Designing a minibinder for a Roadblock/LAMTOR2 domain protein

How can a binder cover exposed hydrocarbon while accommodating the charged and polar groups around it? This site on a Roadblock/LAMTOR2 domain-containing protein from Nitrososphaerota poses that problem, with leucine and isoleucine lying among glutamines, glutamates and arginines.

Target sequence: MQKDYLESFCREILANNQSIRFVGIANHLGSLIATVYRRGLVPLMTKEETSQYSIQAVLRAATREDFESKIGRLEYSIGKYEKLIRATVPIIFGNSETKRYYLLLSFDSDSDAISIIDKKVLLYIAKNKDYFI

Starting binder, a helical design of 75 residues: SRRRRRLRRIIGEFAEYAIRTHRRDYEAALRRGTPEGRAEAEYHARQRRKLIELRSLLERGAPDAEVMALVRQLL

This is the structural model for those sequences.
Amino acid sequence: MQKDYLESFCREILANNQSIRFVGIANHLGSLIATVYRRGLVPLMTKEETSQYSIQAVLRAATREDFESKIGRLEYSIGKYEKLIRATVPIIFGNSETKRYYLLLSFDSDSDAISIIDKKVLLYIAKNKDYFI
Amino acid sequence: SRRRRRLRRIIGEFAEYAIRTHRRDYEAALRRGTPEGRAEAEYHARQRRKLIELRSLLERGAPDAEVMALVRQLL
């Protein structure tokens, strides 16, 4: 899957949601394969710290997915920090373990992140499956 | 199962990355030469020892419960 192709997916999310600071995509093992930042943003974390976060986010998602047979598919998780809000959104359209992707988002700390994810981000993912198939 | 194998591979990647990061941060903390720096270095050393143990658990195929108990301490 081409980096430029996935980055255009990320840019669309970022362009249509002013409260989003960062959009990234991690593969099934937590490696970042696309990243886009808000124009002019000075990131709070280094590239290396962001990569470490990506692996941790995918690890947390994988452990939560163990409960899906009982409580349904994991749609997203949110971590609220003093300076920003983070979210992890699994992107899974089949049974292949290697075609599991994770959308990583960060938002301004005063954002209505749940509403943005529920009403915009999840719909955009559903309409754009071809990026991940 | 394939899901269990993927989870263990992710844990392995986490451990390898975090071992390197904690070693780097340990050295940086010690270079400050202050009591605060020594305390920070001790934290990184503790985390690194747990991560080395985690890698060992993965290498010898320890039960999932044992692996996950240690992962929870590190996340």

All structures here are modeled, so every effect on binding is a prediction rather than a measurement. Each variant is made from and compared with the working design, the best one so far.

Problem. What happens when Thr21, in the binder's first helix, changes to Phe?

Solution. Computed binding goes up, and the change is kept. Threonine only grazes target Gln52, whereas the ring rests against target Glu48 and Glu49, plausibly covering the hydrocarbon parts of their side chains.

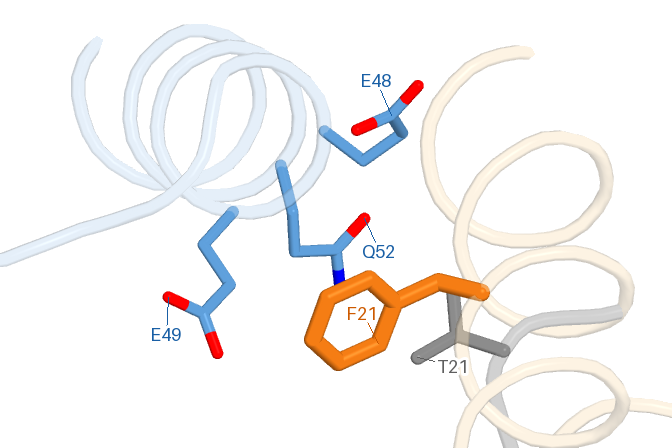
Thr21 to Phe beside target Glu48, Glu49 and Gln52, with the old side chain gray, the new one orange and target residues blue. These views use one predicted model apiece and draw its polar contacts as dashes; a bond that most other predictions lack is treated as absent in the text.

Problem. How does Leu75 to Val, at the binder's C-terminal end, fare?

Solution. The calculation disfavors it, so Leu75 stays. Leucine lies against target Gln56, Leu59 and Arg60. Valine may be too short to reach them, though the variant cannot be placed reliably.

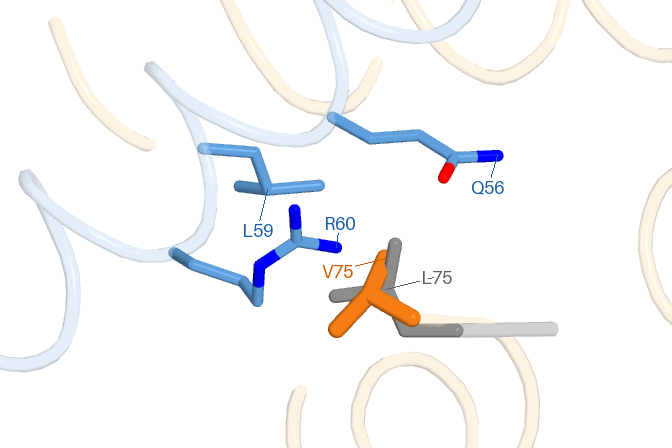
Leu75 to Val near target Gln56, Leu59 and Arg60.

Problem. What about Leu75 to Glu?

Solution. Computed binding drops sharply, and leucine remains. Glutamate could in principle pair with target Arg60, but no dependable pose emerges. Putting a charge beside the nonpolar target Leu59 is a likely cost.

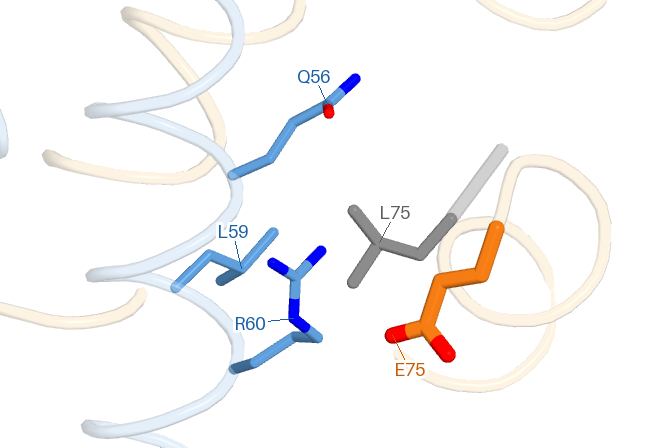
Leu75 to Glu near target Gln56, Leu59 and Arg60.

Problem. In the first helix, what does Phe14 to Leu do?

Solution. It is predicted to impair binding and is dropped. Phenylalanine spans target Ile55, Gln56 and Leu59. The smaller leucine may cover this patch less fully, although its placement is uncertain.

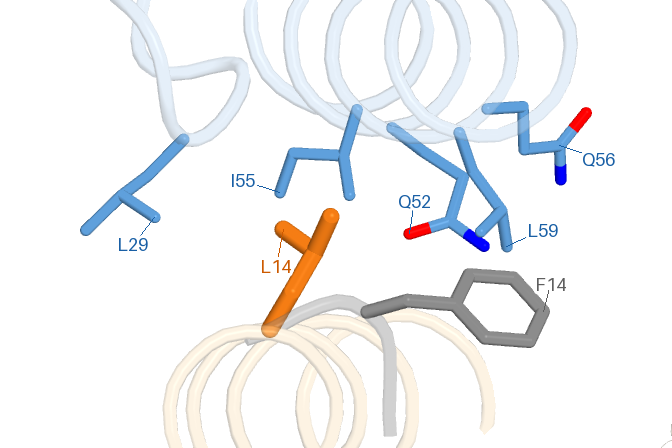
Phe14 to Leu, overlaid on the earlier pose, with target Ile55, Gln56 and Leu59.

Problem. Near the binder's N-terminus, what follows from Arg2 to Ala?

Solution. The variant is superior by the score and becomes the working design. Arginine brushes target Asn95 and Glu97, and alanine brushes only Glu97. These faint contacts do not explain the gain.

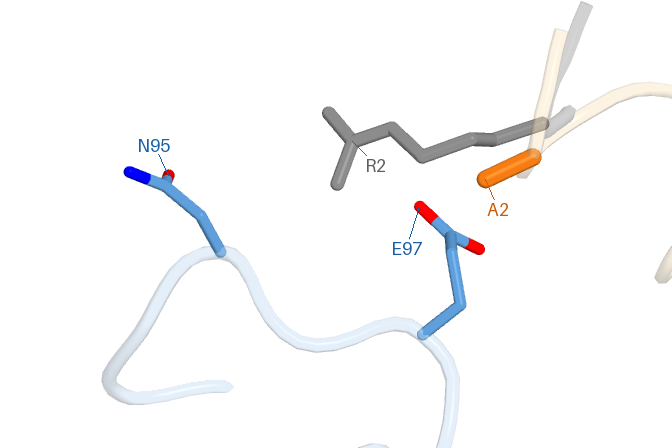
Arg2 to Ala beside target Asn95 and Glu97.

Problem. How do Phe21 to Ser and Leu75 to Phe fare together?

Solution. The pair is expected to hurt binding badly, and neither is kept. In the working design, Phe21 meets target Glu49, while Leu75 fits against target Gln56, Leu59 and Arg60, its backbone hydrogen-bonded to that arginine. Serine may cover too little or phenylalanine may crowd its site, but the pose is unreliable and the effects cannot be separated.

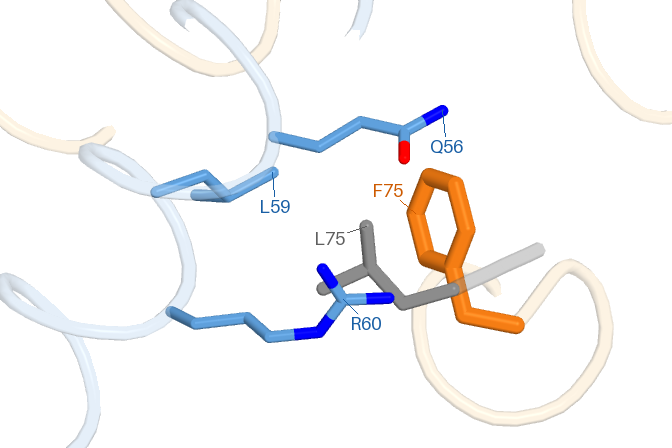
Leu75 to Phe, overlaid on the earlier pose, with target Gln56, Leu59 and Arg60.

Problem. What is the effect of Tyr17 to Asn in the first helix?

Solution. Computed binding is about the same, and Tyr17 stays. Tyrosine leans on target Gln52 and Ile55. Asparagine still touches Ile55 and hydrogen-bonds to Gln52, which may offset the loss of the ring.

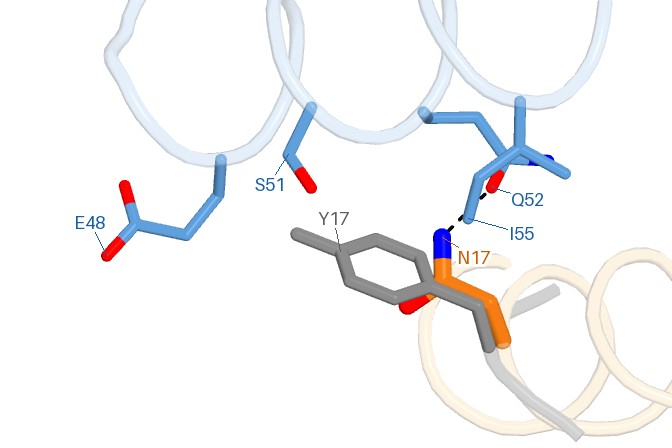
Tyr17 to Asn among target Glu48, Ser51, Gln52 and Ile55.

Problem. In the same helix, what comes of combining Arg9 to Met with Ile10 to Arg?

Solution. The calculation strongly disfavors the pair, which is set aside. Both original residues contact target Leu29, and Ile10 also reaches target Leu59. Burying a charge between these leucines could be costly, but the variant has no trustworthy pose and neither change is tested alone.

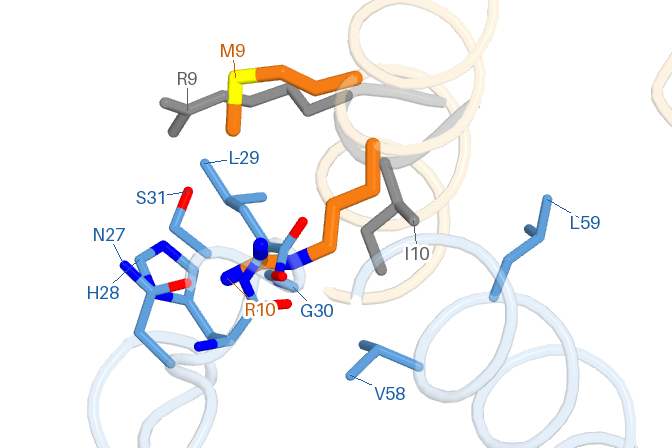
Arg9 to Met and Ile10 to Arg, overlaid on the earlier pose, near target His28, Leu29 and Leu59.

Problem. What results from Glu13 to Phe with Ala18 to Ser, both in the first helix?

Solution. Together they are predicted to improve binding, and both carry forward. Glu13 hardly reaches target Ile55, whereas phenylalanine covers target Leu29, Ser31 and Ile55. Ser18 turns a glancing contact with target Gln52 into a hydrogen bond. Either or both may supply the gain, which comes even though binder Arg6 loses its contacts with target His28 and Tyr102, and binder Asp25 nears the like-charged target Glu49.

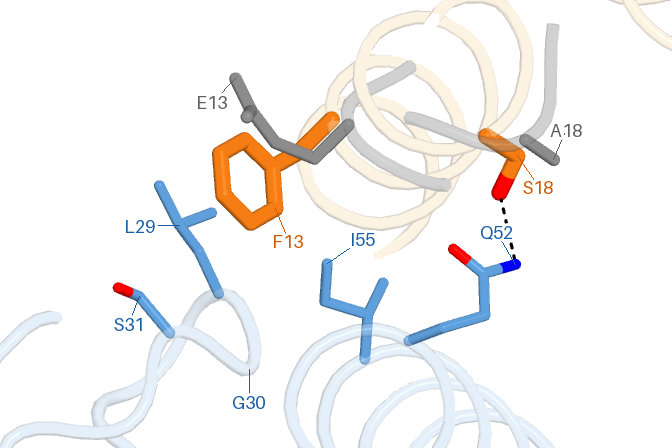
Glu13 to Phe and Ala18 to Ser with target Leu29, Ser31, Gln52 and Ile55.

Problem. How does Phe14 to Tyr compare?

Solution. The two are about level by the score, so Phe14 remains. Either ring contacts target Ile55, Gln56 and Leu59, suggesting that the hydroxyl is tolerated but adds little.

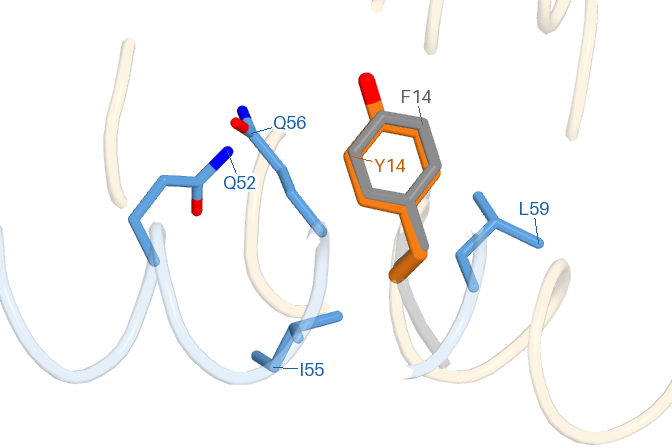
Phe14 to Tyr against target Ile55, Gln56 and Leu59.

Problem. Early in the first helix, what does Arg6 to Glu do?

Solution. Computed binding falls steeply, and Arg6 is retained. Arginine forms salt bridges with target Glu65 and Glu97, despite lying near target Arg100. Glutamate gives these up and hydrogen-bonds to target His28. Binder Arg3 takes over the acidic partners, apparently without making up the loss, and binder Ser18 loses its bond to target Gln52.

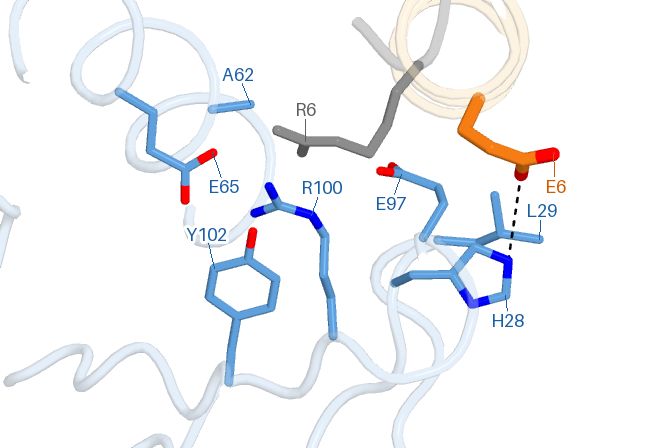
Arg6 to Glu among target His28, Glu65, Glu97 and Arg100.

Problem. What happens with Phe21 to Thr, which restores the starting residue?

Solution. Predicted binding scarcely moves, and Phe21 stays. The ring's contacts with target Glu48, Glu49 and Gln52 shrink to a light touch on Gln52, but binder Asp25 also ceases to lie near Glu49. Relief of that repulsion may compensate, so the ring's value seems to depend on its surroundings.

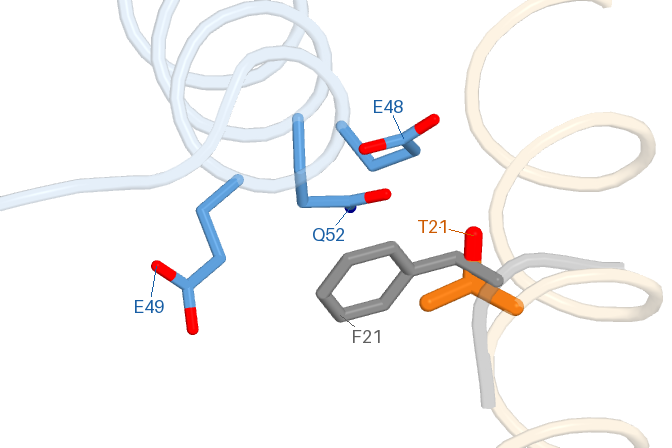
Phe21 to Thr beside target Glu48, Glu49 and Gln52.

Problem. How does the binder respond to Leu75 to His?

Solution. The variant is far inferior by the score and is discarded. Histidine still meets target Gln56, Leu59 and Arg60, but the backbone hydrogen bond to Arg60 disappears. Binder Met68 and Val71 also lose contact with target Thr63 and Leu59, respectively, suggesting that the polar ring unseats the third helix.

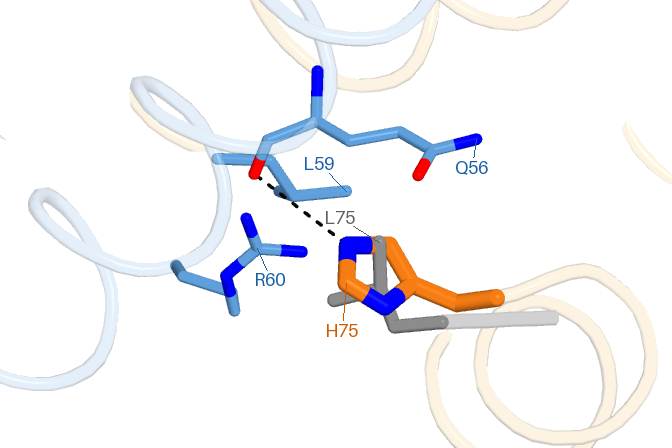
Leu75 to His near target Gln56, Leu59 and Arg60.

Problem. What does Arg9 to Glu bring?

Solution. The calculation favors it, and Glu9 joins the working design. Arginine at this stage only skims target His28 and Leu29, while glutamate settles against Leu29. With no salt bridge to the target appearing, closer packing is a possible explanation.

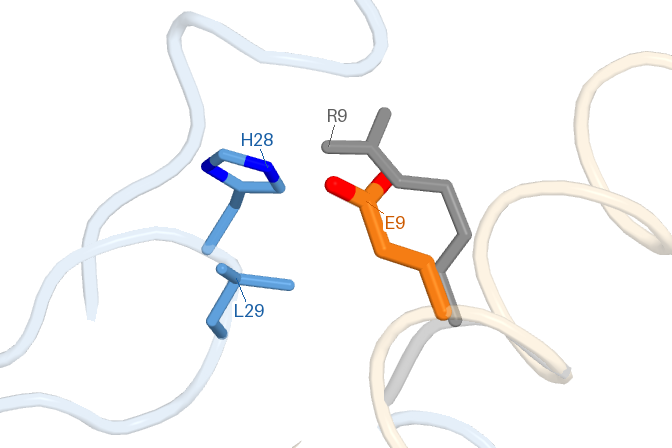
Arg9 to Glu beside target His28 and Leu29.

Problem. What is the outcome of Ser18 to His?

Solution. It is predicted to impair binding severely, so Ser18 stays. Histidine trades serine's hydrogen bond to target Gln52 for one to target Gln56 and presses against target Gln52 and Ile55. Binder Phe21 meanwhile leaves target Glu48 and Glu49, as though the added bulk props the helix away.

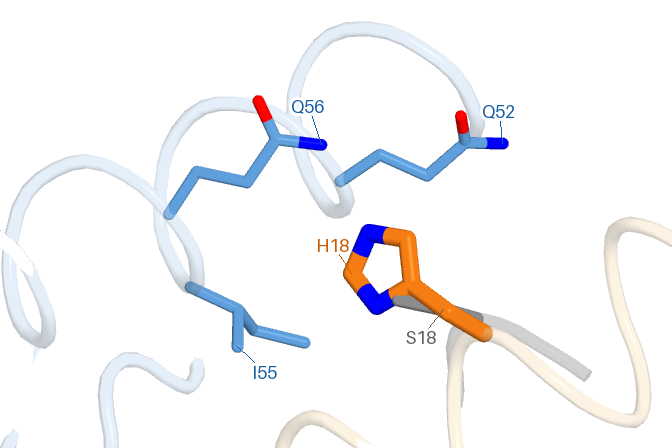
Ser18 to His among target Gln52, Ile55 and Gln56.

Problem. How does Phe13 to Tyr fare alongside Leu51 to Val in the binder's second helix?

Solution. The pair is expected to help binding, and both are kept. Tyrosine preserves the ring's contacts with target Leu29, Ser31 and Ile55 and adds a hydrogen bond to Ser31. Neither residue at binder position 51 contacts the target consistently. The new bond is a plausible cause, but an indirect contribution from valine cannot be excluded.

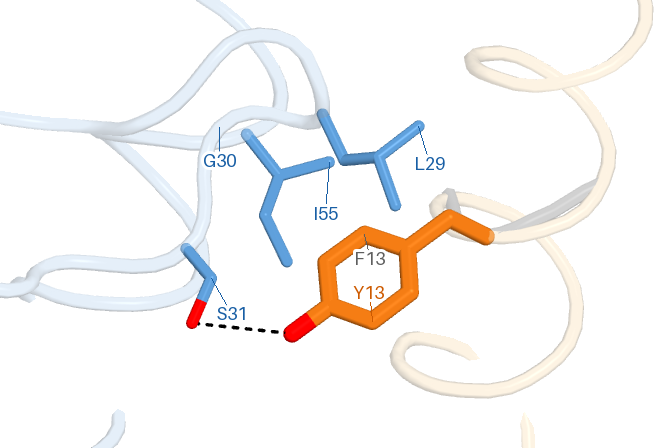
Phe13 to Tyr with target Leu29, Gly30, Ser31 and Ile55.

This last variant is the best overall, with a confidently modeled interface and computed binding far above the start. It carries Arg2 to Ala, Arg9 to Glu, Glu13 to Tyr, Ala18 to Ser, Thr21 to Phe and Leu51 to Val.

Final sequence: SARRRRLREIIGYFAEYSIRFHRRDYEAALRRGTPEGRAEAEYHARQRRKVIELRSLLERGAPDAEVMALVRQLL

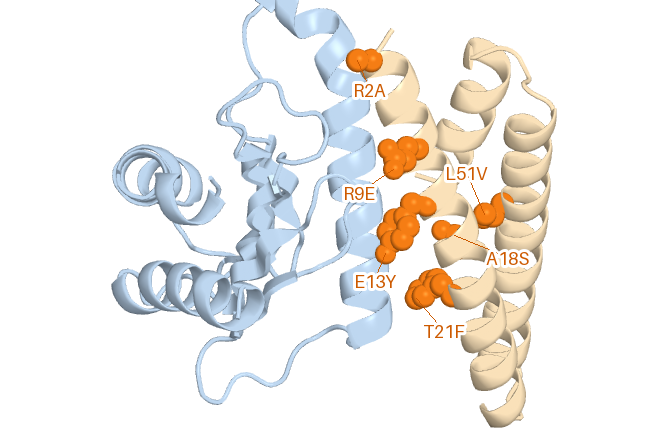
The final complex, with the target pale blue, the binder pale orange and side chains that differ from the start as orange spheres.

The predictions favor a binder whose first helix covers target Leu29, Ile55 and Leu59, using nonpolar Ile10 and aromatic rings at positions 13 and 14. Around that center, they favor a positive Arg6 facing target Glu65 and Glu97, a small residue such as Ser18 beside target Gln52, and glutamate over arginine at position 9. At the binder's end, Leu75 is preferred to shorter, charged or polar replacements, while positions 17 and 21 are more forgiving. The calculations argue against an acid at binder position 6, loss of the ring at 14, bulk at 18 and, less certainly, a charge at 10.